User: The target is an antitoxin SocA-like Panacea domain-containing protein from Bradyrhizobium.

Target sequence: MVFVIEAKMNIQDACDYIIVRLTEDGGFLNVLKLHKLLYYCQAWSLAFGRGPLFPQNSFQAWVHGPLSRAVYDRFVQTKAMYSSVGLPDVRQGFDPMGLTEADRAFINSVLEVYAPLSGDQLEEMTHREEPWIEARAGVSASSATWVSSLKQRSIA

Starting antibody Fv, each chain numbered sequentially: VH: QVQLQQPGAELVRPGASVKLSCKASGYLSTLDRFNWFKQRPDQGLEWIGRISVFFGSPHYNQKFKDKAILTVDRSSSTAYMQLSSLTSEDSAVYYCTRQTYNREIQFQIMYWGQGTSVTVSS VL: DVVMTQTPLSLPVSLGDQASISCRSSQTLVDNFGNTQLHWYLQKPGQSPKLLIYKVSNRASGVPDRFSGSGSGTDFTLKISRVEAEDLGVYFCSQSVQIPITFGGGTKLEIK

The predicted pose of the binder on its target:
Amino acid sequence: MVFVIEAKMNIQDACDYIIVRLTEDGGFLNVLKLHKLLYYCQAWSLAFGRGPLFPQNSFQAWVHGPLSRAVYDRFVQTKAMYSSVGLPDVRQGFDPMGLTEADRAFINSVLEVYAPLSGDQLEEMTHREEPWIEARAGVSASSATWVSSLKQRSIA
Amino acid sequence: QVQLQQPGAELVRPGASVKLSCKASGYLSTLDRFNWFKQRPDQGLEWIGRISVFFGSPHYNQKFKDKAILTVDRSSSTAYMQLSSLTSEDSAVYYCTRQTYNREIQFQIMYWGQGTSVTVSS
Amino acid sequence: DVVMTQTPLSLPVSLGDQASISCRSSQTLVDNFGNTQLHWYLQKPGQSPKLLIYKVSNRASGVPDRFSGSGSGTDFTLKISRVEAEDLGVYFCSQSVQIPITFGGGTKLEIK
Repeated sequence: MVFVIEAKMNIQDACDYIIVRLTEDGGFLNVLKLHKLLYYCQAWSLAFGRGPLFPQNSFQAWVHGPLSRAVYDRFVQTKAMYSSVGLPDVRQGFDPMGLTEADRAFINSVLEVYAPLSGDQLEEMTHREEPWIEARAGVSASSATWVSSLKQRSIA
Repeated sequence: QVQLQQPGAELVRPGASVKLSCKASGYLSTLDRFNWFKQRPDQGLEWIGRISVFFGSPHYNQKFKDKAILTVDRSSSTAYMQLSSLTSEDSAVYYCTRQTYNREIQFQIMYWGQGTSVTVSS
Repeated sequence: DVVMTQTPLSLPVSLGDQASISCRSSQTLVDNFGNTQLHWYLQKPGQSPKLLIYKVSNRASGVPDRFSGSGSGTDFTLKISRVEAEDLGVYFCSQSVQIPITFGGGTKLEIK
């Protein structure tokens, strides 16, 4: 029997945490890469049987790979996909202490694997993975669709 | 302003170690960082390194990697720098700064302590 | 490391004179957001450094308008339009575009 202590996380809290973490490490981050890192957080949460990390959020299968509509809407008026993201973009009043230690540790583990890669490299990886391929099947090139969960799949 | 408290002076022997403190007395955001600087007479300022209050992971100037160890104690709002294997070249004033992001001016502004004068003398 | 070169090293002036200090960097100081991370500090005798100008030309809170900063690329200038006694001390330029944070060697502004 597996105990699931943490149920939900607000995707905007994860978004801001990733921004401040990569800023502290001196890492490069743009909108495209941010979407991919968030996607892999969700994907690995599902793969480990923890359920969706962002249960009130969905990822759509865009030409640029999986995107969160909520995060897209947050940035669309001020940023393009390759625009840099940093501390000016963090929501006012964000405090990383508002996330649980377990959620921070989980995000940090995902960042350890994927943050060294560029947004373009991460995009290409998602194009070769079943969730994006299946979501694109039967969809015209101009349409976006939902990226289904990676539940019980190995990503590595 | 009176937001950082550093001891005024430390007298130490060659080969010893010293641990310098920098206590923040006001509000300290978890996103704040402490920086440390060295200033010798007639020489400029050198950045030693910084440490994030929340993340606790230090970043060092390569020149000081084997000389300095930075830590932070969130419960006491105090940053520490330990200097080891002291020589006369380590005699200097050491400043700490509290660095915070000011959203209105979009700048990582630093607030400076008054400095600790370290004298290494046999 | 980004090398910061300041000139002159000593700048004797009479009160009321204009003063001009040059800072040159070994590489661009423009960060990923388009900001030029070049800053000026004043260290008065017996005091810690105080921020004067941030991001080339923005005066810090409480800094008189007789201080102005300018420049682009790798060449930057601090000007004081009318030097007052309280302006005496050592001026440093600094970059924060990358670690290690580096400073110019300083310019001592002194009477005569």

Expert: All structures and binding effects here are computed estimates, still awaiting experimental confirmation.

User: The first mutant changes VH Leu31 to Met and VH Ser52 to Thr. These rest against target Pro96 and Glu24, respectively. What does that do to affinity?

Expert: Predicted affinity stays about the same, so the starting design stands. Met31 still meets Pro96, and Thr52 hydrogen-bonds to Glu24. Target Tyr17 trades contact with VH Phe55 for VH Phe54, and VL Asn32 loses its backbone hydrogen bond to target Ser84. These shifts may cancel out.

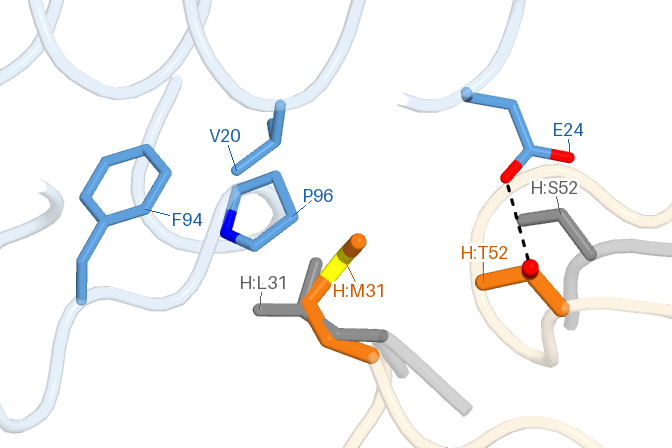
VH Leu31 to Met and Ser52 to Thr near target Pro96 and Glu24, with old side chains gray, new ones orange and target residues blue. Throughout, dashed lines are the polar contacts of just the one model drawn; the text goes by what most predictions agree on, which may be fewer bonds.

User: VH Phe54 lies against target Pro96, Met97 and Arg104, and VH Phe55 against Tyr17, Val20, Arg21 and Glu24. After Phe54 to Pro and Phe55 to Tyr, is binding more or less avid?

Expert: Far less avid, the predictions suggest, and no reliable pose emerges. Proline removes an aromatic ring and constrains CDR-H2, while tyrosine adds a hydroxyl that may fit poorly against the target helix.

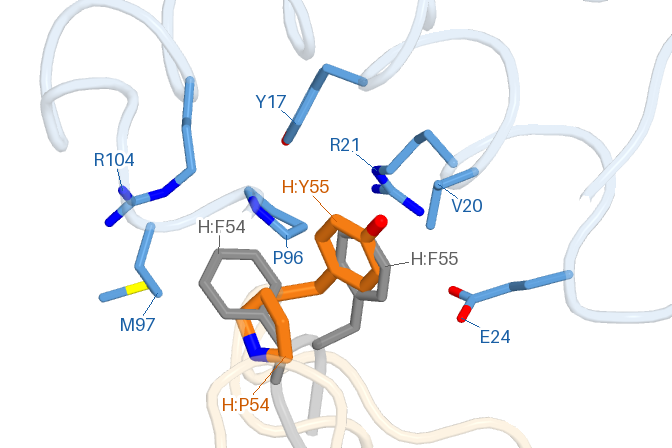
VH Phe54 to Pro and Phe55 to Tyr, with target Tyr17, Val20, Pro96 and Met97.

User: VH Tyr101 covers target Leu87 and Pro88, and VL Asn32 has that backbone bond to Ser84. Gain, loss or no change from Tyr101 to Thr with Asn32 to Leu?

Expert: A large predicted loss, with the placement uncertain. Threonine is probably too small to cover that nonpolar patch, though the leucine could also be responsible.

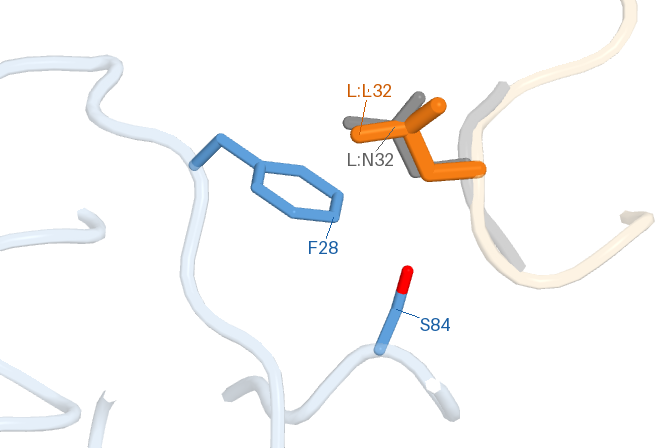
VL Asn32 to Leu, overlaid on the earlier design's pose beside target Phe28 and Ser84.

User: VH Arg50 only grazes target Glu24, while VH Phe55 sits on the helix carrying it. True or false: Arg50 to Lys with Phe55 to Met would cost some binding.

Expert: True, predicted binding falls sharply, and the complex cannot be modelled with confidence. Lysine keeps the charge and methionine stays nonpolar, so shape may matter at one or both sites.

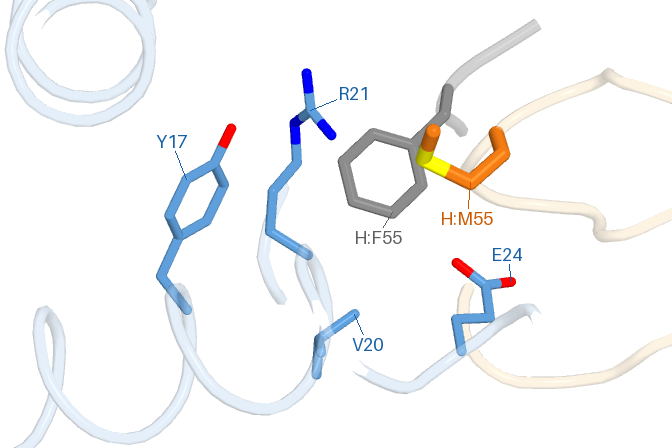
VH Phe55 to Met, with target Tyr17, Val20, Arg21 and Glu24.

User: VH Arg33 forms a salt bridge with target Glu24, and VL Phe33 lies along the target's Ser84, Val85 and Gly86 loop. How do Arg33 to Ile and Phe33 to Gln affect affinity?

Expert: They greatly reduce predicted affinity, leaving no dependable pose. Isoleucine cannot pair with a carboxylate, and glutamine makes a nonpolar contact polar. Either could explain it.

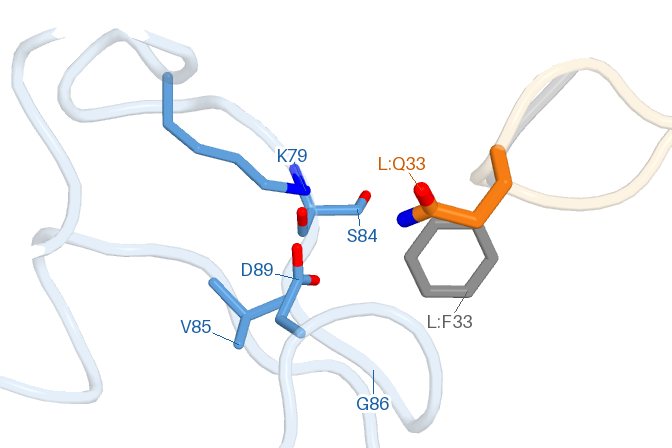
VL Phe33 to Gln, overlaid on the earlier design's pose along target Ser84, Val85 and Gly86.

User: Take VH Tyr101 to Phe, over target Leu87 and Pro88, and VL Phe33 to Leu, along the Ser84 loop. Is binding tighter or weaker?

Expert: Apparently neither; predicted binding looks unchanged, and the starting design stays. Phe101 keeps both contacts, and Leu33 holds the loop and reaches target Pro88, while VH His59 loses some packing against target Glu24. The tyrosine hydroxyl and the VL ring both seem dispensable if nonpolar bulk remains.

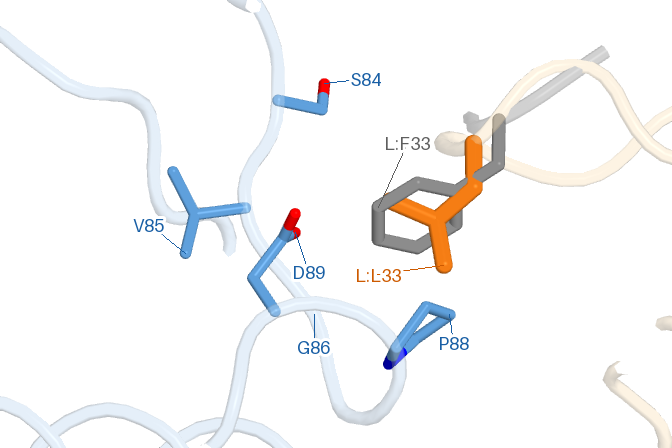
VL Phe33 to Leu, with target Ser84, Val85, Gly86 and Pro88.

User: Gain, loss or no change from VH Phe54 to Tyr, against target Pro96, Met97 and Arg104, plus VL Asn32 to Leu, beside target Ser84?

Expert: A heavy predicted loss, without a trustworthy pose. The added hydroxyl may be hard to accommodate, but Leu32 has now appeared in two poor mutants and could be the cause.

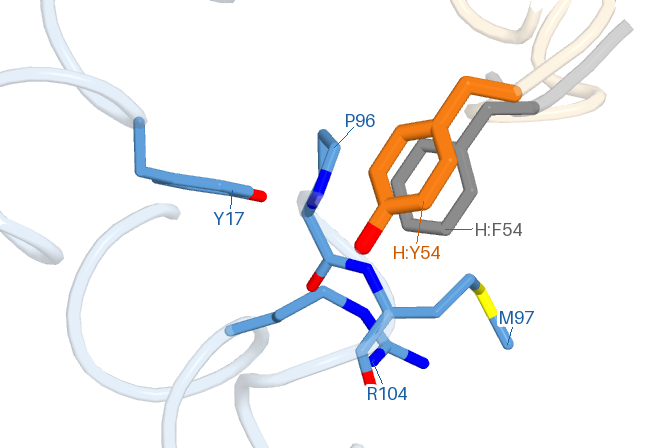
VH Phe54 to Tyr, with target Pro96, Met97 and Arg104.

User: True or false: VH Arg50 to His, at the edge of target Glu24, with VH Phe54 to Trp, on the Pro96 patch, would weaken binding.

Expert: True, and the predicted drop is steep, with no settled pose. Tryptophan may be too bulky there, or the shorter, mostly neutral histidine may be a poor substitute near Glu24.

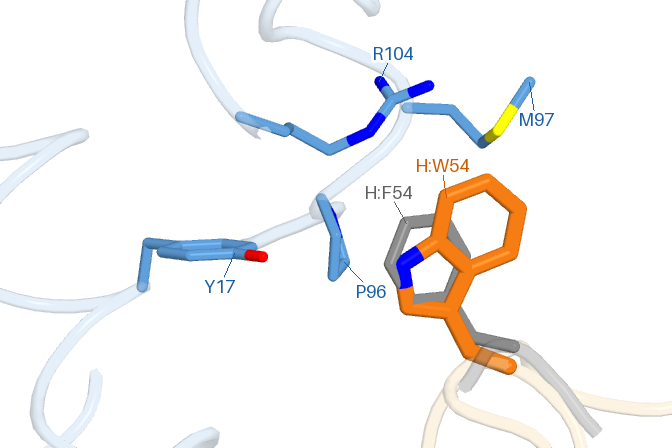
VH Phe54 to Trp, with target Tyr17, Pro96, Met97 and Arg104.

User: VH Thr30 hydrogen-bonds to target Asp95, and VH Asn102 has no lasting target contact. What do Thr30 to Ser and Asn102 to Asp do to affinity?

Expert: They raise predicted affinity, making this the best design so far, and both carry forward. Ser30 keeps the hydrogen bond, and Asp102 still has no steady partner on the target. The contacts do not explain the gain.

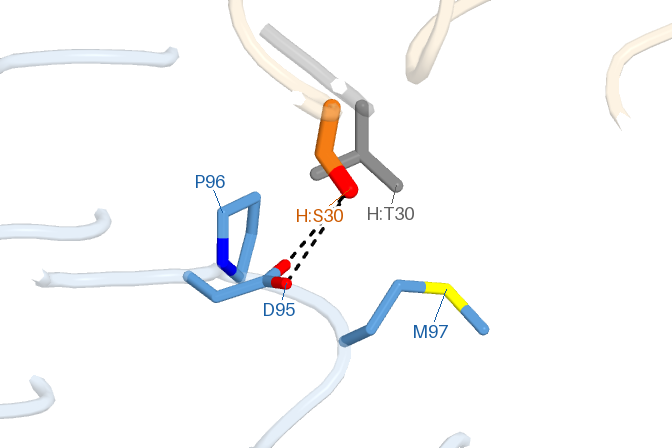
VH Thr30 to Ser, with target Asp95, Pro96 and Met97.

User: VH Ser57 just brushes target Glu24, and VH Pro58 makes no consistent contact. After Ser57 to Thr and Pro58 to Thr, is binding more or less avid?

Expert: More avid, by prediction, so both join the best design so far. Thr57 lightly touches target Arg21, Glu24 and Asp25, while Thr58 stays off the interface. VH Arg33 now packs against Glu24 as well as pairing with its charge. CDR-H2 may settle better, though neither change is tested alone.

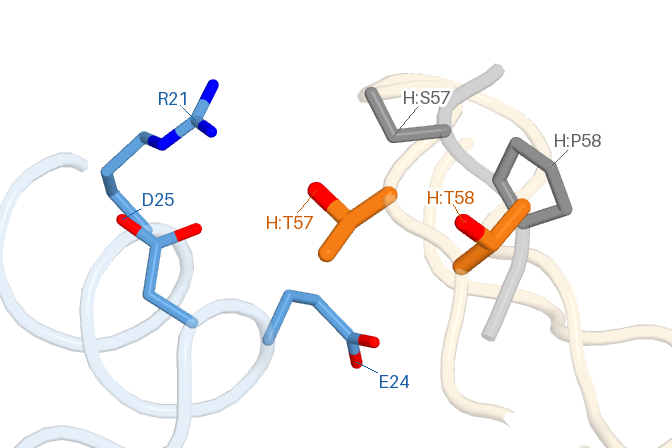
VH Ser57 to Thr and Pro58 to Thr, with target Arg21, Glu24 and Asp25.

User: VH Ser52 rests on target Glu24, and VL Asn32 now only skims target Phe28 and Ser84. Gain, loss or no change from Ser52 to Asp with Asn32 to Gln?

Expert: A large predicted loss against the best design so far, with no convincing pose. Asp52 would put a negative charge beside Glu24, a plausible repulsion, and the longer Gln32 may also contribute.

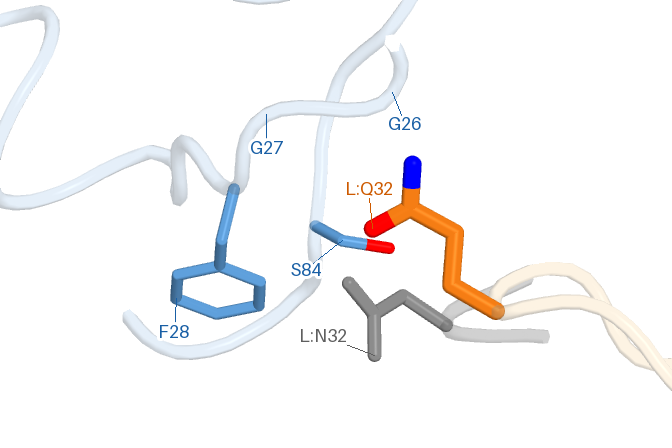
VL Asn32 to Gln, with target Phe28 and Ser84.

User: True or false: VH Arg33 to Lys and VH Ser52 to Lys, replacing a salt bridge and a packing contact with target Glu24, would cost binding.

Expert: True, much predicted binding is lost. Both lysines form salt bridges with target Asp25, as does VH Arg50, and Lys52 also pairs with Glu24. VH Gln108 picks up target Glu24 and Leu87. But VH Phe55 comes off Val20 and Glu24, and VH His59 loses its bond to the Glu24 backbone. The added charge pairs apparently cannot make up for the disturbed fit.

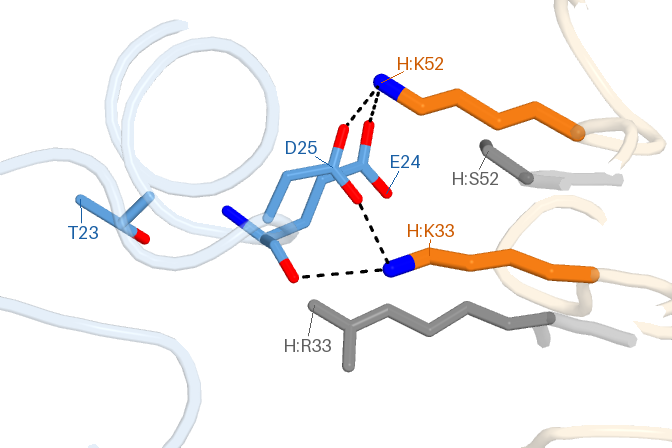
VH Arg33 to Lys and Ser52 to Lys, with target Thr23, Glu24 and Asp25.

User: What happens to affinity with VH Phe55 to Tyr, on the target's Tyr17 to Glu24 stretch, and VL Phe33 to Pro, along its Ser84 loop?

Expert: Predicted affinity falls a long way, and the pose is unresolved. This second poor mutant with Tyr55 suggests the hydroxyl is unwelcome, but proline could equally distort CDR-L1.

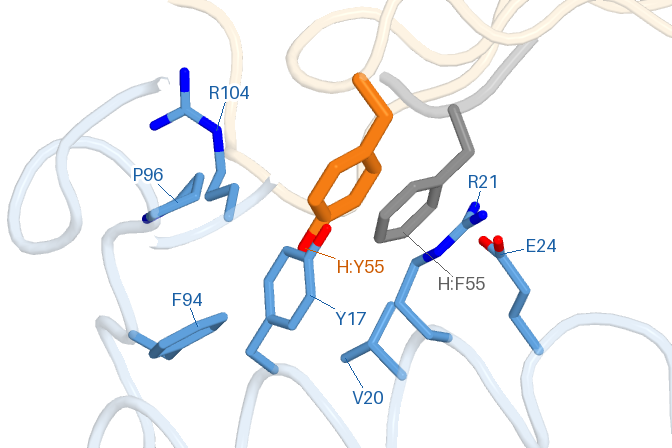
VH Phe55 to Tyr, with target Tyr17, Val20, Arg21 and Glu24.

User: VH Thr100 has no stable target contact, and VH Tyr101 covers target Leu87 and Pro88. After Thr100 to Val and Tyr101 to Trp, is binding tighter or weaker?

Expert: Tighter, the modelling indicates, and both enter the best design so far. Trp101 covers the same residues, Val100 makes no steady contact, and VH Thr57 gains a hydrogen bond to target Asp25. The broader ring may suit this nonpolar patch, though valine could help by shaping CDR-H3.

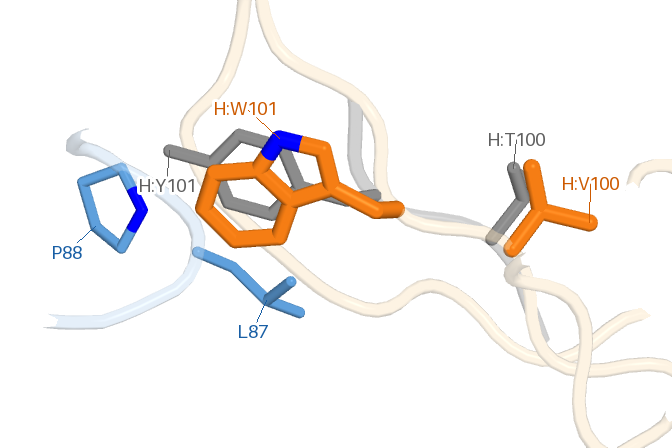
VH Tyr101 to Trp and Thr100 to Val, with target Leu87 and Pro88.

User: Gain, loss or no change from VH Ser52 to Ile, against target Glu24, and VH Thr57 to Ile, where the hydroxyl bonds to target Asp25?

Expert: A severe predicted loss, with no clear pose, so neither is kept. Both changes replace a hydroxyl with hydrocarbon beside a carboxylate, which probably suits this acidic patch poorly.

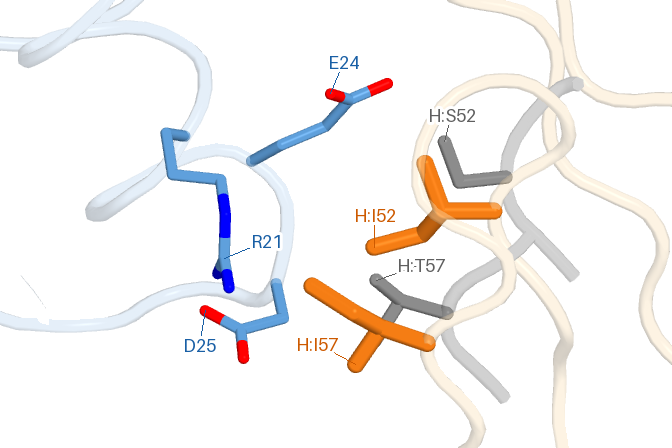
VH Thr57 to Ile and Ser52 to Ile, with target Arg21, Glu24 and Asp25.

User: Which design is best overall?

Expert: The one with VH Ser30, Thr57, Thr58, Val100, Trp101 and Asp102, and an unchanged VL. It is predicted to bind far better than the starting design, with a confidently modelled interface.

Final sequences: VH: QVQLQQPGAELVRPGASVKLSCKASGYLSSLDRFNWFKQRPDQGLEWIGRISVFFGTTHYNQKFKDKAILTVDRSSSTAYMQLSSLTSEDSAVYYCTRQVWDREIQFQIMYWGQGTSVTVSS VL: DVVMTQTPLSLPVSLGDQASISCRSSQTLVDNFGNTQLHWYLQKPGQSPKLLIYKVSNRASGVPDRFSGSGSGTDFTLKISRVEAEDLGVYFCSQSVQIPITFGGGTKLEIK

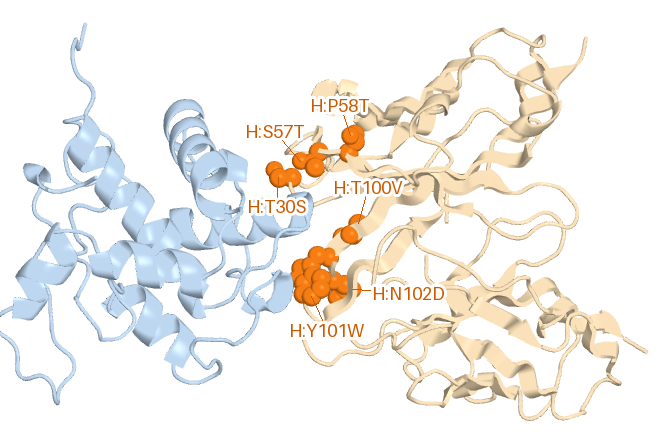
The final complex, with the target pale blue, the binder pale orange and changed side chains as orange spheres.

User: What does this target want from a binder?

Expert: The predictions favor nonpolar packing around a polar center at target Glu24 and Asp25. There they favor VH Arg33 for the salt bridge, His59 for a backbone hydrogen bond, and small hydroxyl side chains at VH 52 and 57.

For packing, they favor phenylalanine at VH 54, against target Pro96, Met97 and Arg104, and at VH 55, against the Tyr17 to Glu24 helix. An aromatic ring at VH 101, tryptophan in the best design, suits target Leu87 and Pro88, and phenylalanine or leucine at VL 33 suits the Ser84 loop. VH Ser30 and Arg103 add hydrogen bonds to target Asp95 and the Val90 backbone.

The predictions disfavor charged or bulky residues at VH 52, a small one at VH 101, glutamine or proline at VL 33, and the replacements tried for VH Arg33, Arg50, Phe54, Phe55 and VL Asn32. Because every change comes in a pair, these preferences for single positions remain inferences.